# Design review of a minibinder against 3-hydroxyanthranilate 3,4-dioxygenase

The binder covered a surface of 3-hydroxyanthranilate 3,4-dioxygenase, from Alphaproteobacteria, where strands and loops bearing polar and acidic groups lie beside a helical stretch with exposed hydrophobic side chains. Every structure and binding outcome described here was computed, not measured.

Target sequence: MPAHPTLSAFNFHKWIKENKSKMKPPVSNKLLHEDAGMIIQAVSGGNTRVDFHDDPVEEWFHQIKGDIILKIADREKIYDVRINEGDIFFLPSHVLHAPQRPDPDSYGIVVEGARQLGMRDGFEWYCFSCEKRIYRAEVSLTSSEGIVTELPKVYENFHQDINARTCNSCGELHPGKGKPPEGWVKL

Starting binder, 88 residues: DDDDEVVLRLEKRFRDRSGFDVLELVLETPEGSSLVIRDRVRVDDDGNLQVQVQLPIQNSMDDLVGIDPEKLLDAFRRIVKEARLRRR

Predicted complex (target, then binder):
């Protein structure tokens, strides 16, 4: 087997200048290191999302340019954690979150731990009117096969399930793939 | 039609410094964006299989258009089979 390359550093500000144009929806992130067990990525803005992620691994955020909002669903309330330019933030595993990055010029670094066999990711949707959870699905993302087959089905299953999209508490119908309500992101 | 679909391809395969066999897969969107997925596999000193998947999705999967899971599964299985044959 050929030897792996000699260890070296690279300049992130030069890297981001060269790569920023490739970091926009539908894929706003890029991995920074090839030979790493940790997930170390640059993430730019220009997007919002309405699904909440239950990540079995920890996440760490550092906003280098611009601000983001991390929506947290906790104990039947959704609240915002603002992560301003220069801020660092630690997200414990299993905390339901939905990152909002409306400024297309923003960027930062997100680090995630490695998933191990047996871990499951969760994806949840919440009523926009009353903030109660209306749907949860879990998926094993411990292989690329699960990512390409099961992860898209999680979203498809929610969108097709009118009963799930109808809030039991207030009757509001979640738009599925539709736009979130006005005020979903306040920066 | 097929030009509007997300496709899966093998970008590279390598053995990393920690002894993992790594398959770097790419989901390419019709507009040319690339989502990288890495499967990292190693048998440790105790004989236990270690599997680590790097999936750096920061956008919702709802932002990806043209996903055909059955075609992606077929592509994935072909890629893995071809990669194992080349290891020999």
């Amino acid at each position: 087997m050929p030897a792996h390359p000699t260890l070296s550093a690279f300049n992130f500000h030069k890297w981001i200048k060269e790569n920023k144009s490739k970091m926009k929806p539908p894929v706003s992130n890029k991995l920074l290191h090839e030979d790493a067990g940790m997930i170390i990525q640059a993430v730019s803005g220009g997007n919002t999302r309405v699904d909440f992620h239950d990540d079995p691994v920890e996440e760490w955020f550092h906003q280098i340019k611009g601000d983001i909002i991390l929506k947290i669903a906790d104990r039947e309330k959704i609240y915002d954690v603002r992560i301003n330019e220069g801020d660092i933030f630690f997200l414990p595993s299993h905390v339901l979150h939905a990152p909002q990055r409306p400024d297309p010029d923003s960027y930062g670094i997100v680090v995630e731990g490695a998933r191990q066999l047996g871990m499951r990711d969760g994806f949840e949707w919440y009523c926009f009117s009353c903030e109660k959870r209306i749907y949860r699905a879990e998926v094993s993302l411990t292989s690329s096969e699960g990512i390409v087959t099961e992860l898209p089905k999680v979203y498809e299953n929610f969108h097709q399930d009118i009963n799930a999209r109808t809030c039991n508490s207030c009757g509001e119908l979640h738009p599925g793939k539709g736009k979130p309500p006005e005020g979903w992101v306040k920066l | 039609d097929d030009d509007d679909e997300v496709v899966l391809r093998l970008e590279k395969r390598f053995r990393d410094r920690s002894g993992f066999d790594v398959l770097e897969l790419v989901l390419e969107t019709p507009e040319g964006s690339s989502l990288v997925i890495r499967d990292r596999v190693r048998v440790d000193d105790d004989g236990n299989l270690q599997v680590q998947v790097q999936l750096p999705i920061q956008n919702s999967m709802d932002d990806l258009v043209g996903i055909d899971p059955e075609k992606l599964l077929d592509a994935f299985r072909r890629i893995v089979k071809e990669a194992r044959l080349r290891r020999r």

In the starting model, the binder's third and fourth strands reached from the target's strands to the region spanning target L141 to I147. The binder's first helix lay against target E145, V148 and T149, and its first strand passed target E34 and D35. Each mutant was built on, and compared with, the best design up to that point, called the baseline.

## The central strands and their neighbours

The first mutant combined R17->N, D39->N and Q54->L, and was predicted to bind much more weakly. In the baseline, binder loop residue R17 had hydrogen-bonded to target P5 and D35, D39 on strand 3 to target S144, and Q54 on strand 4 to the backbone of target A36 and G37. A leucine side chain cannot make such bonds, but the mutant could not be placed reliably and no single edit could be blamed.

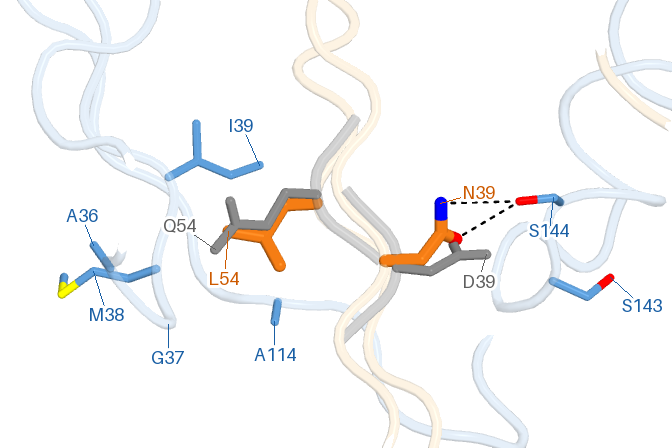
Q54->L and D39->N near target A36, G37, I39 and S144, with old side chains in gray, new ones in orange and target residues in blue. Each close-up shows one of several predicted models, with close polar atoms joined by dashes; only those that persist from model to model count as bonds in the text.

With Q52->S, P56->D and N59->G, predicted affinity increased greatly. On binder strand 4, S52 gave up a contact with target A114, while D56 replaced proline's backbone bond to target N29 and packing against L31 with side-chain hydrogen bonds to target N29 and Q41. In the next loop, G59 traded contacts with target P26, V27 and S28 for a backbone bond to target R49, and the whole binder shifted. The aspartate's bonds may have outweighed its closeness to the acidic target E112, although the edits were not tested separately. All three were carried forward.

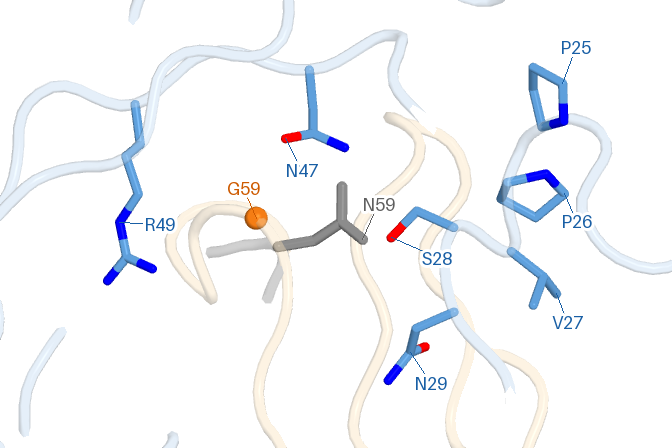
N59->G beside target P26, V27, S28 and R49.

The combination of D39->S, Q58->Y and G59->V was expected to hurt badly. Binder D39 had bonded to target S144, and Q58 on strand 4 had rested against target N29 and V43. Serine may have been too short, or tyrosine and valine too bulky, but no dependable complex emerged to tell these explanations apart.

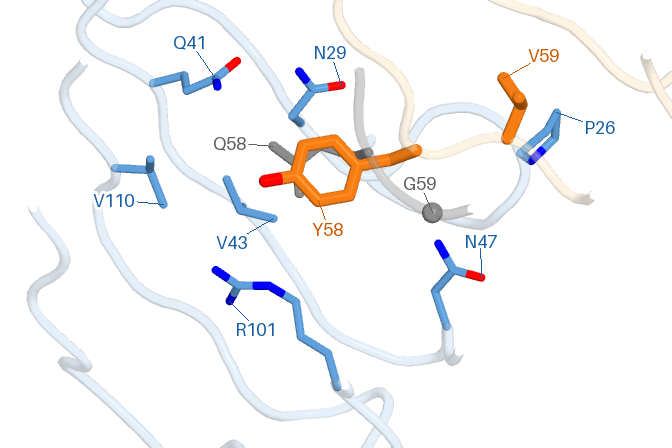
Q58->Y and G59->V among target P26, N29, Q41 and V43.

## The first strand and its loop

E11->W alone sharply decreased predicted affinity. Binder E11, on strand 1, had formed a salt bridge with target K30, and the mutant had no well-defined placement. Both the lost charge and the bulk of the indole were plausible causes.

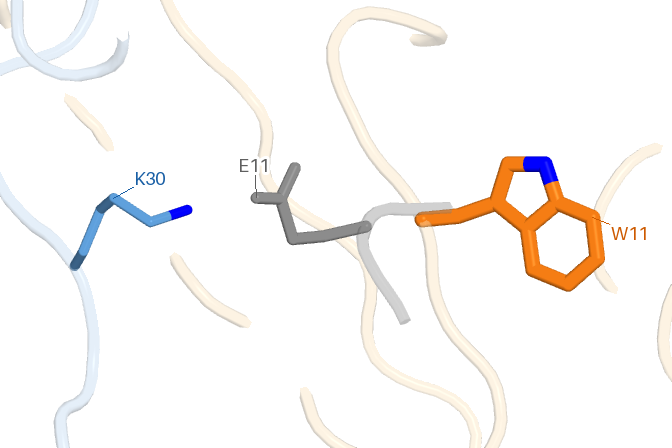
E11->W near target K30, with the mutant overlaid on the earlier design's pose.

The mutant carrying only R17->N was predicted to bind more tightly. Arginine had touched target L7 and D35, bonding to the latter through its own backbone. Asparagine sat against target P5 and D35 and used its side chain for the hydrogen bond, suggesting that a compact amide suited this loop. Elsewhere, binder R38 gained a bond to target Q41, and binder V26 and I57 met target V27 and F123, respectively. This mutant became the baseline.

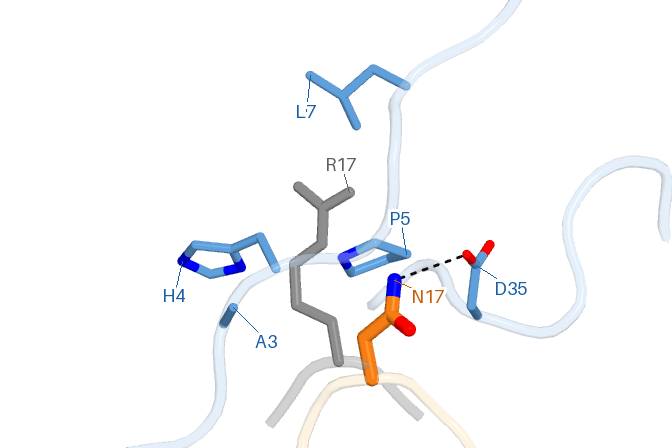
R17->N beside target H4, P5, L7 and D35.

Predicted affinity decreased with K12->R, F14->S and N17->R. On binder strand 1, R12 kept lysine's salt bridge to target E34, whereas S14 only grazed that glutamate, against which phenylalanine had packed. Binder R17 formed a salt bridge with target D35, but the bond from binder R38 to target Q41 disappeared. The preceding mutant suggested that restoring arginine accounted for some of the loss, despite its favorable charge.

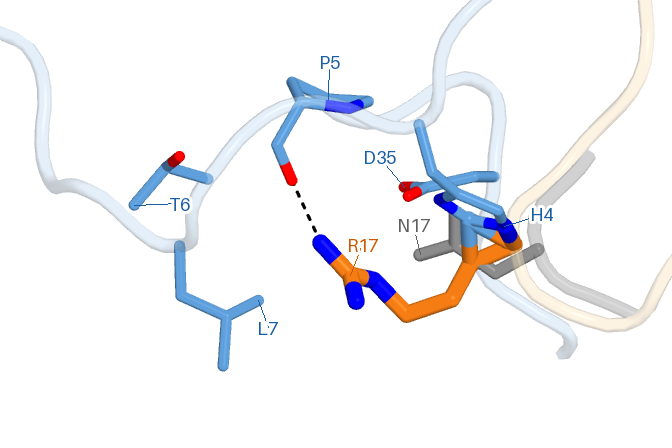
N17->R with target H4, P5, L7 and D35.

## The helix face and the third strand

F76->M, in the binder's first helix, was expected to hurt considerably. Phenylalanine had covered target S144, E145 and V148, while methionine kept the serine and valine contacts but missed the glutamate. A flexible chain probably filled this site less well than a flat ring, and more distant bonds to target Q41 and S28 were also lost.

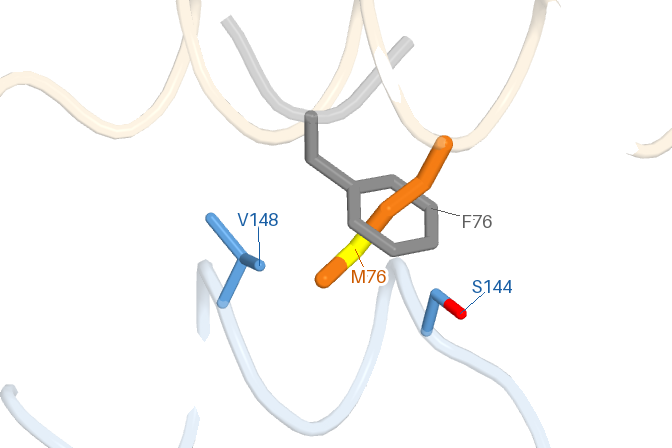
F76->M against target S144 and V148, with the old binder overlaid on the new pose.

The R38->I mutant was predicted to bind far more weakly. From strand 3, arginine had lain along target L31 and hydrogen-bonded to target Q41. Isoleucine hardly reached the leucine and offered no donor, so the position appeared to need length, a polar tip or both.

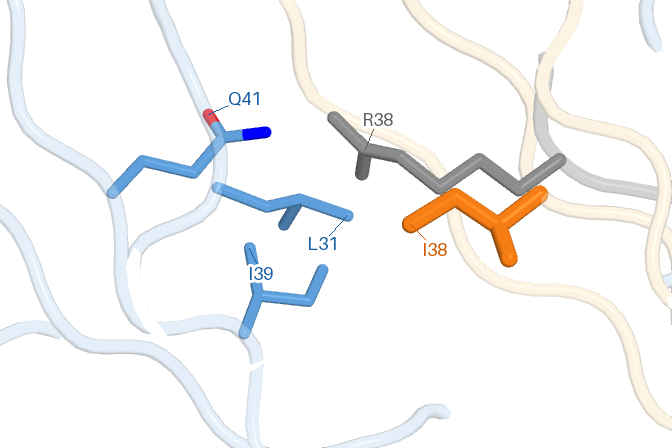
R38->I near target L31, I39 and Q41.

Together, K12->Y, L64->I and F76->K caused a large decrease in predicted affinity. Binder Y12 lost the salt bridge to target E34, while loop residue I64 preserved the contact with target P152. Binder K76 bonded to target S144 and paired with target E145 but left V148 of that helix, and the binder shifted. The new polar contacts apparently did not make up for the combined losses.

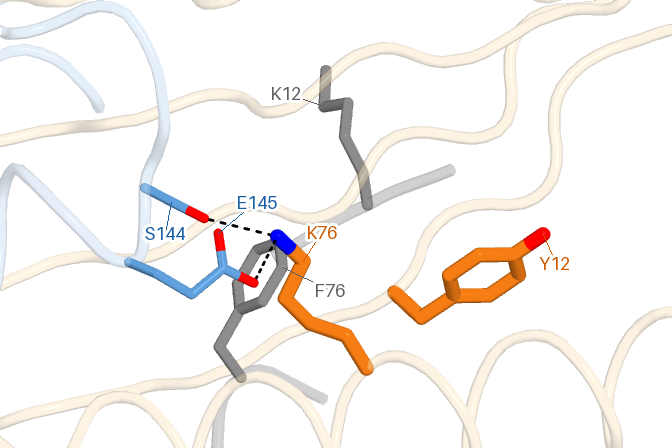
F76->K and K12->Y with target S144 and E145, the old binder overlaid on the new pose.

## The acidic edge and the hydrophobic patch

N17->S was expected to hurt. Serine bonded to the backbone of target D35, but lacked asparagine's packing against target P5 and D35 and its bond to the aspartate side chain. Since arginine had also fared worse than asparagine, this loop seemed to favor a polar residue of intermediate reach.

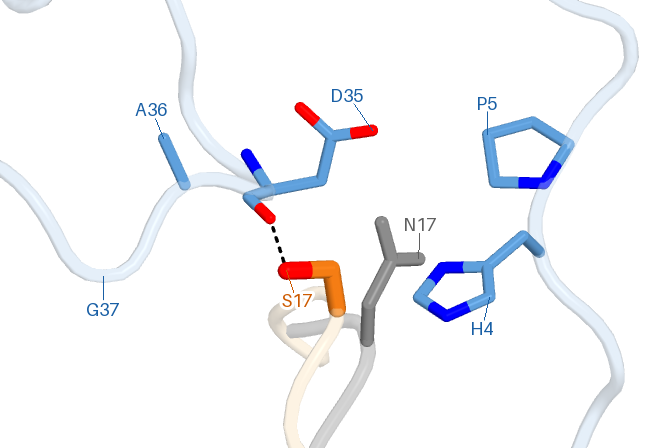
N17->S beside target P5, D35 and A36.

A mutant with K12->R, F14->I and L55->K was predicted to bind much more weakly. Binder L55, on strand 4, had nestled against target L141 and I147, where burying a charge would probably be costly. That remained an inference, because the complex could not be modelled with confidence and both strand 1 residues touching target E34 had changed too.

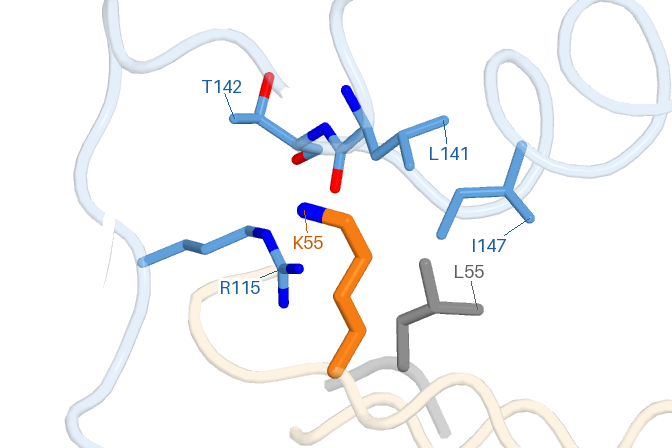
L55->K near target R115, L141 and I147, with the mutant overlaid on the earlier design's pose.

Predicted affinity also decreased steeply with K12->E, D39->Y and L64->F. The first edit reversed a charge paired with target E34, the second put a large ring where aspartate had bonded to target S144, and the third enlarged the residue against target P152. Repulsion or crowding could have been responsible, but no trustworthy arrangement was found.

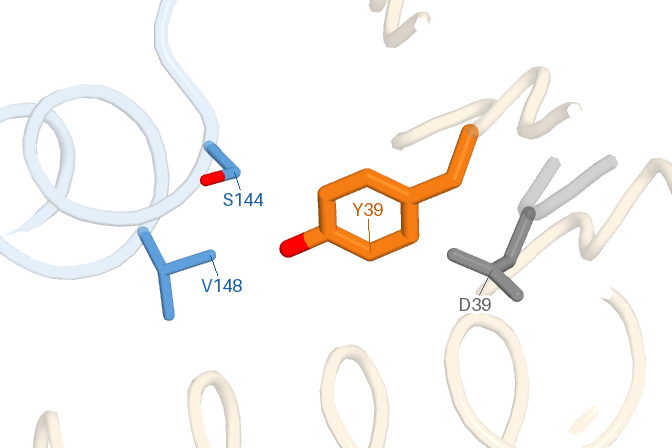
D39->Y beside target S144 and V148.

L35->M, R38->L and Q58->M were jointly expected to hurt severely. In the baseline, binder L35 on strand 3 had touched target L151, R38 had bonded to target Q41, and Q58 to the backbone of target S28. The mutant's position was unresolved. Losing arginine's polar tip echoed R38->I, although either methionine could have contributed.

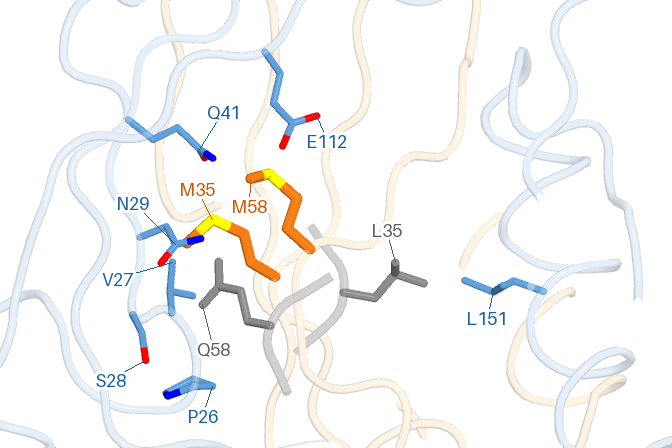
Q58->M and L35->M near target S28, N29 and L151, with the mutant overlaid on the earlier design's pose.

## Along the target's helical stretch

With F76->Y alone, the binder was predicted to bind far more weakly. The edit added just a hydroxyl to the ring lying on target S144, E145 and V148, yet no reliable complex resulted. The site may have lacked room or a partner for that group, though there were no contacts to confirm this.

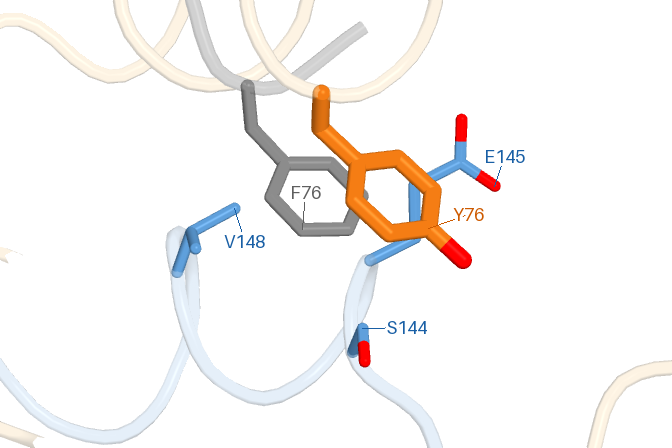
F76->Y against target S144, E145 and V148.

Combining K12->E, L35->M and G66->E greatly decreased predicted affinity. Binder K12 had paired with target E34, L35 had touched target L151, and loop residue G66 had bonded through its backbone to target E156. Both new glutamates would thus have faced acidic residues. Repulsion was a reasonable guess, but the placement was uncertain and the edits were not isolated.

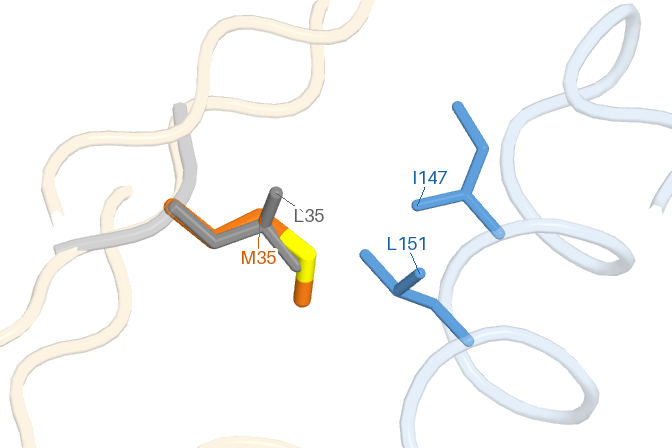
L35->M near target I147 and L151, with the mutant overlaid on the earlier design's pose.

## The interface as a whole

The best design carried R17->N, Q52->S, P56->D and N59->G, and was predicted to bind much more tightly than the start.

Final binder: DDDDEVVLRLEKRFRDNSGFDVLELVLETPEGSSLVIRDRVRVDDDGNLQVSVQLDIQGSMDDLVGIDPEKLLDAFRRIVKEARLRRR

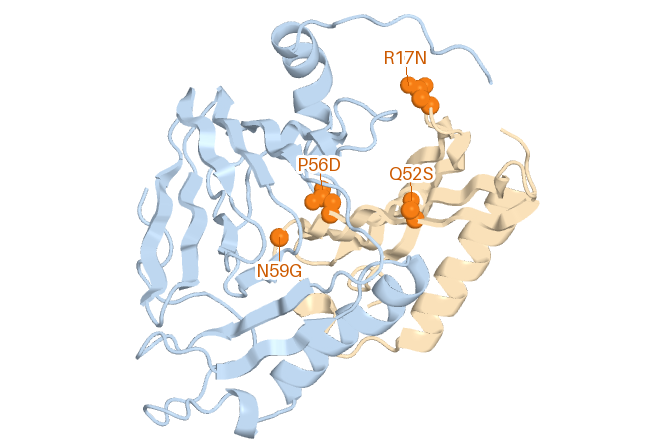
The final complex, with the target in pale blue, the binder in pale orange and side chains that differ from the start as orange spheres.

On the target's helical side, the predictions favored hydrophobic packing, most clearly phenylalanine at binder position 76. On the polar side, they favored an amide at binder 17 for target D35 and a long hydrogen-bond donor at binder 38 for target Q41. Single edits supported these three choices. Combined edits gave less direct support to binder D56 facing target N29 and Q41, accompanied by S52 and G59, and to binder L55 on target L141 and I147, binder D39 at target S144, and a positive residue at binder 12 for target E34.

The predictions disfavored methionine or tyrosine at binder 76, a short hydrophobic residue at 38, serine or arginine at 17, and tryptophan at 11. More tentatively, they argued against a charge at binder 55, added bulk at 39 or 59, and acidic side chains opposite target E34 or E156.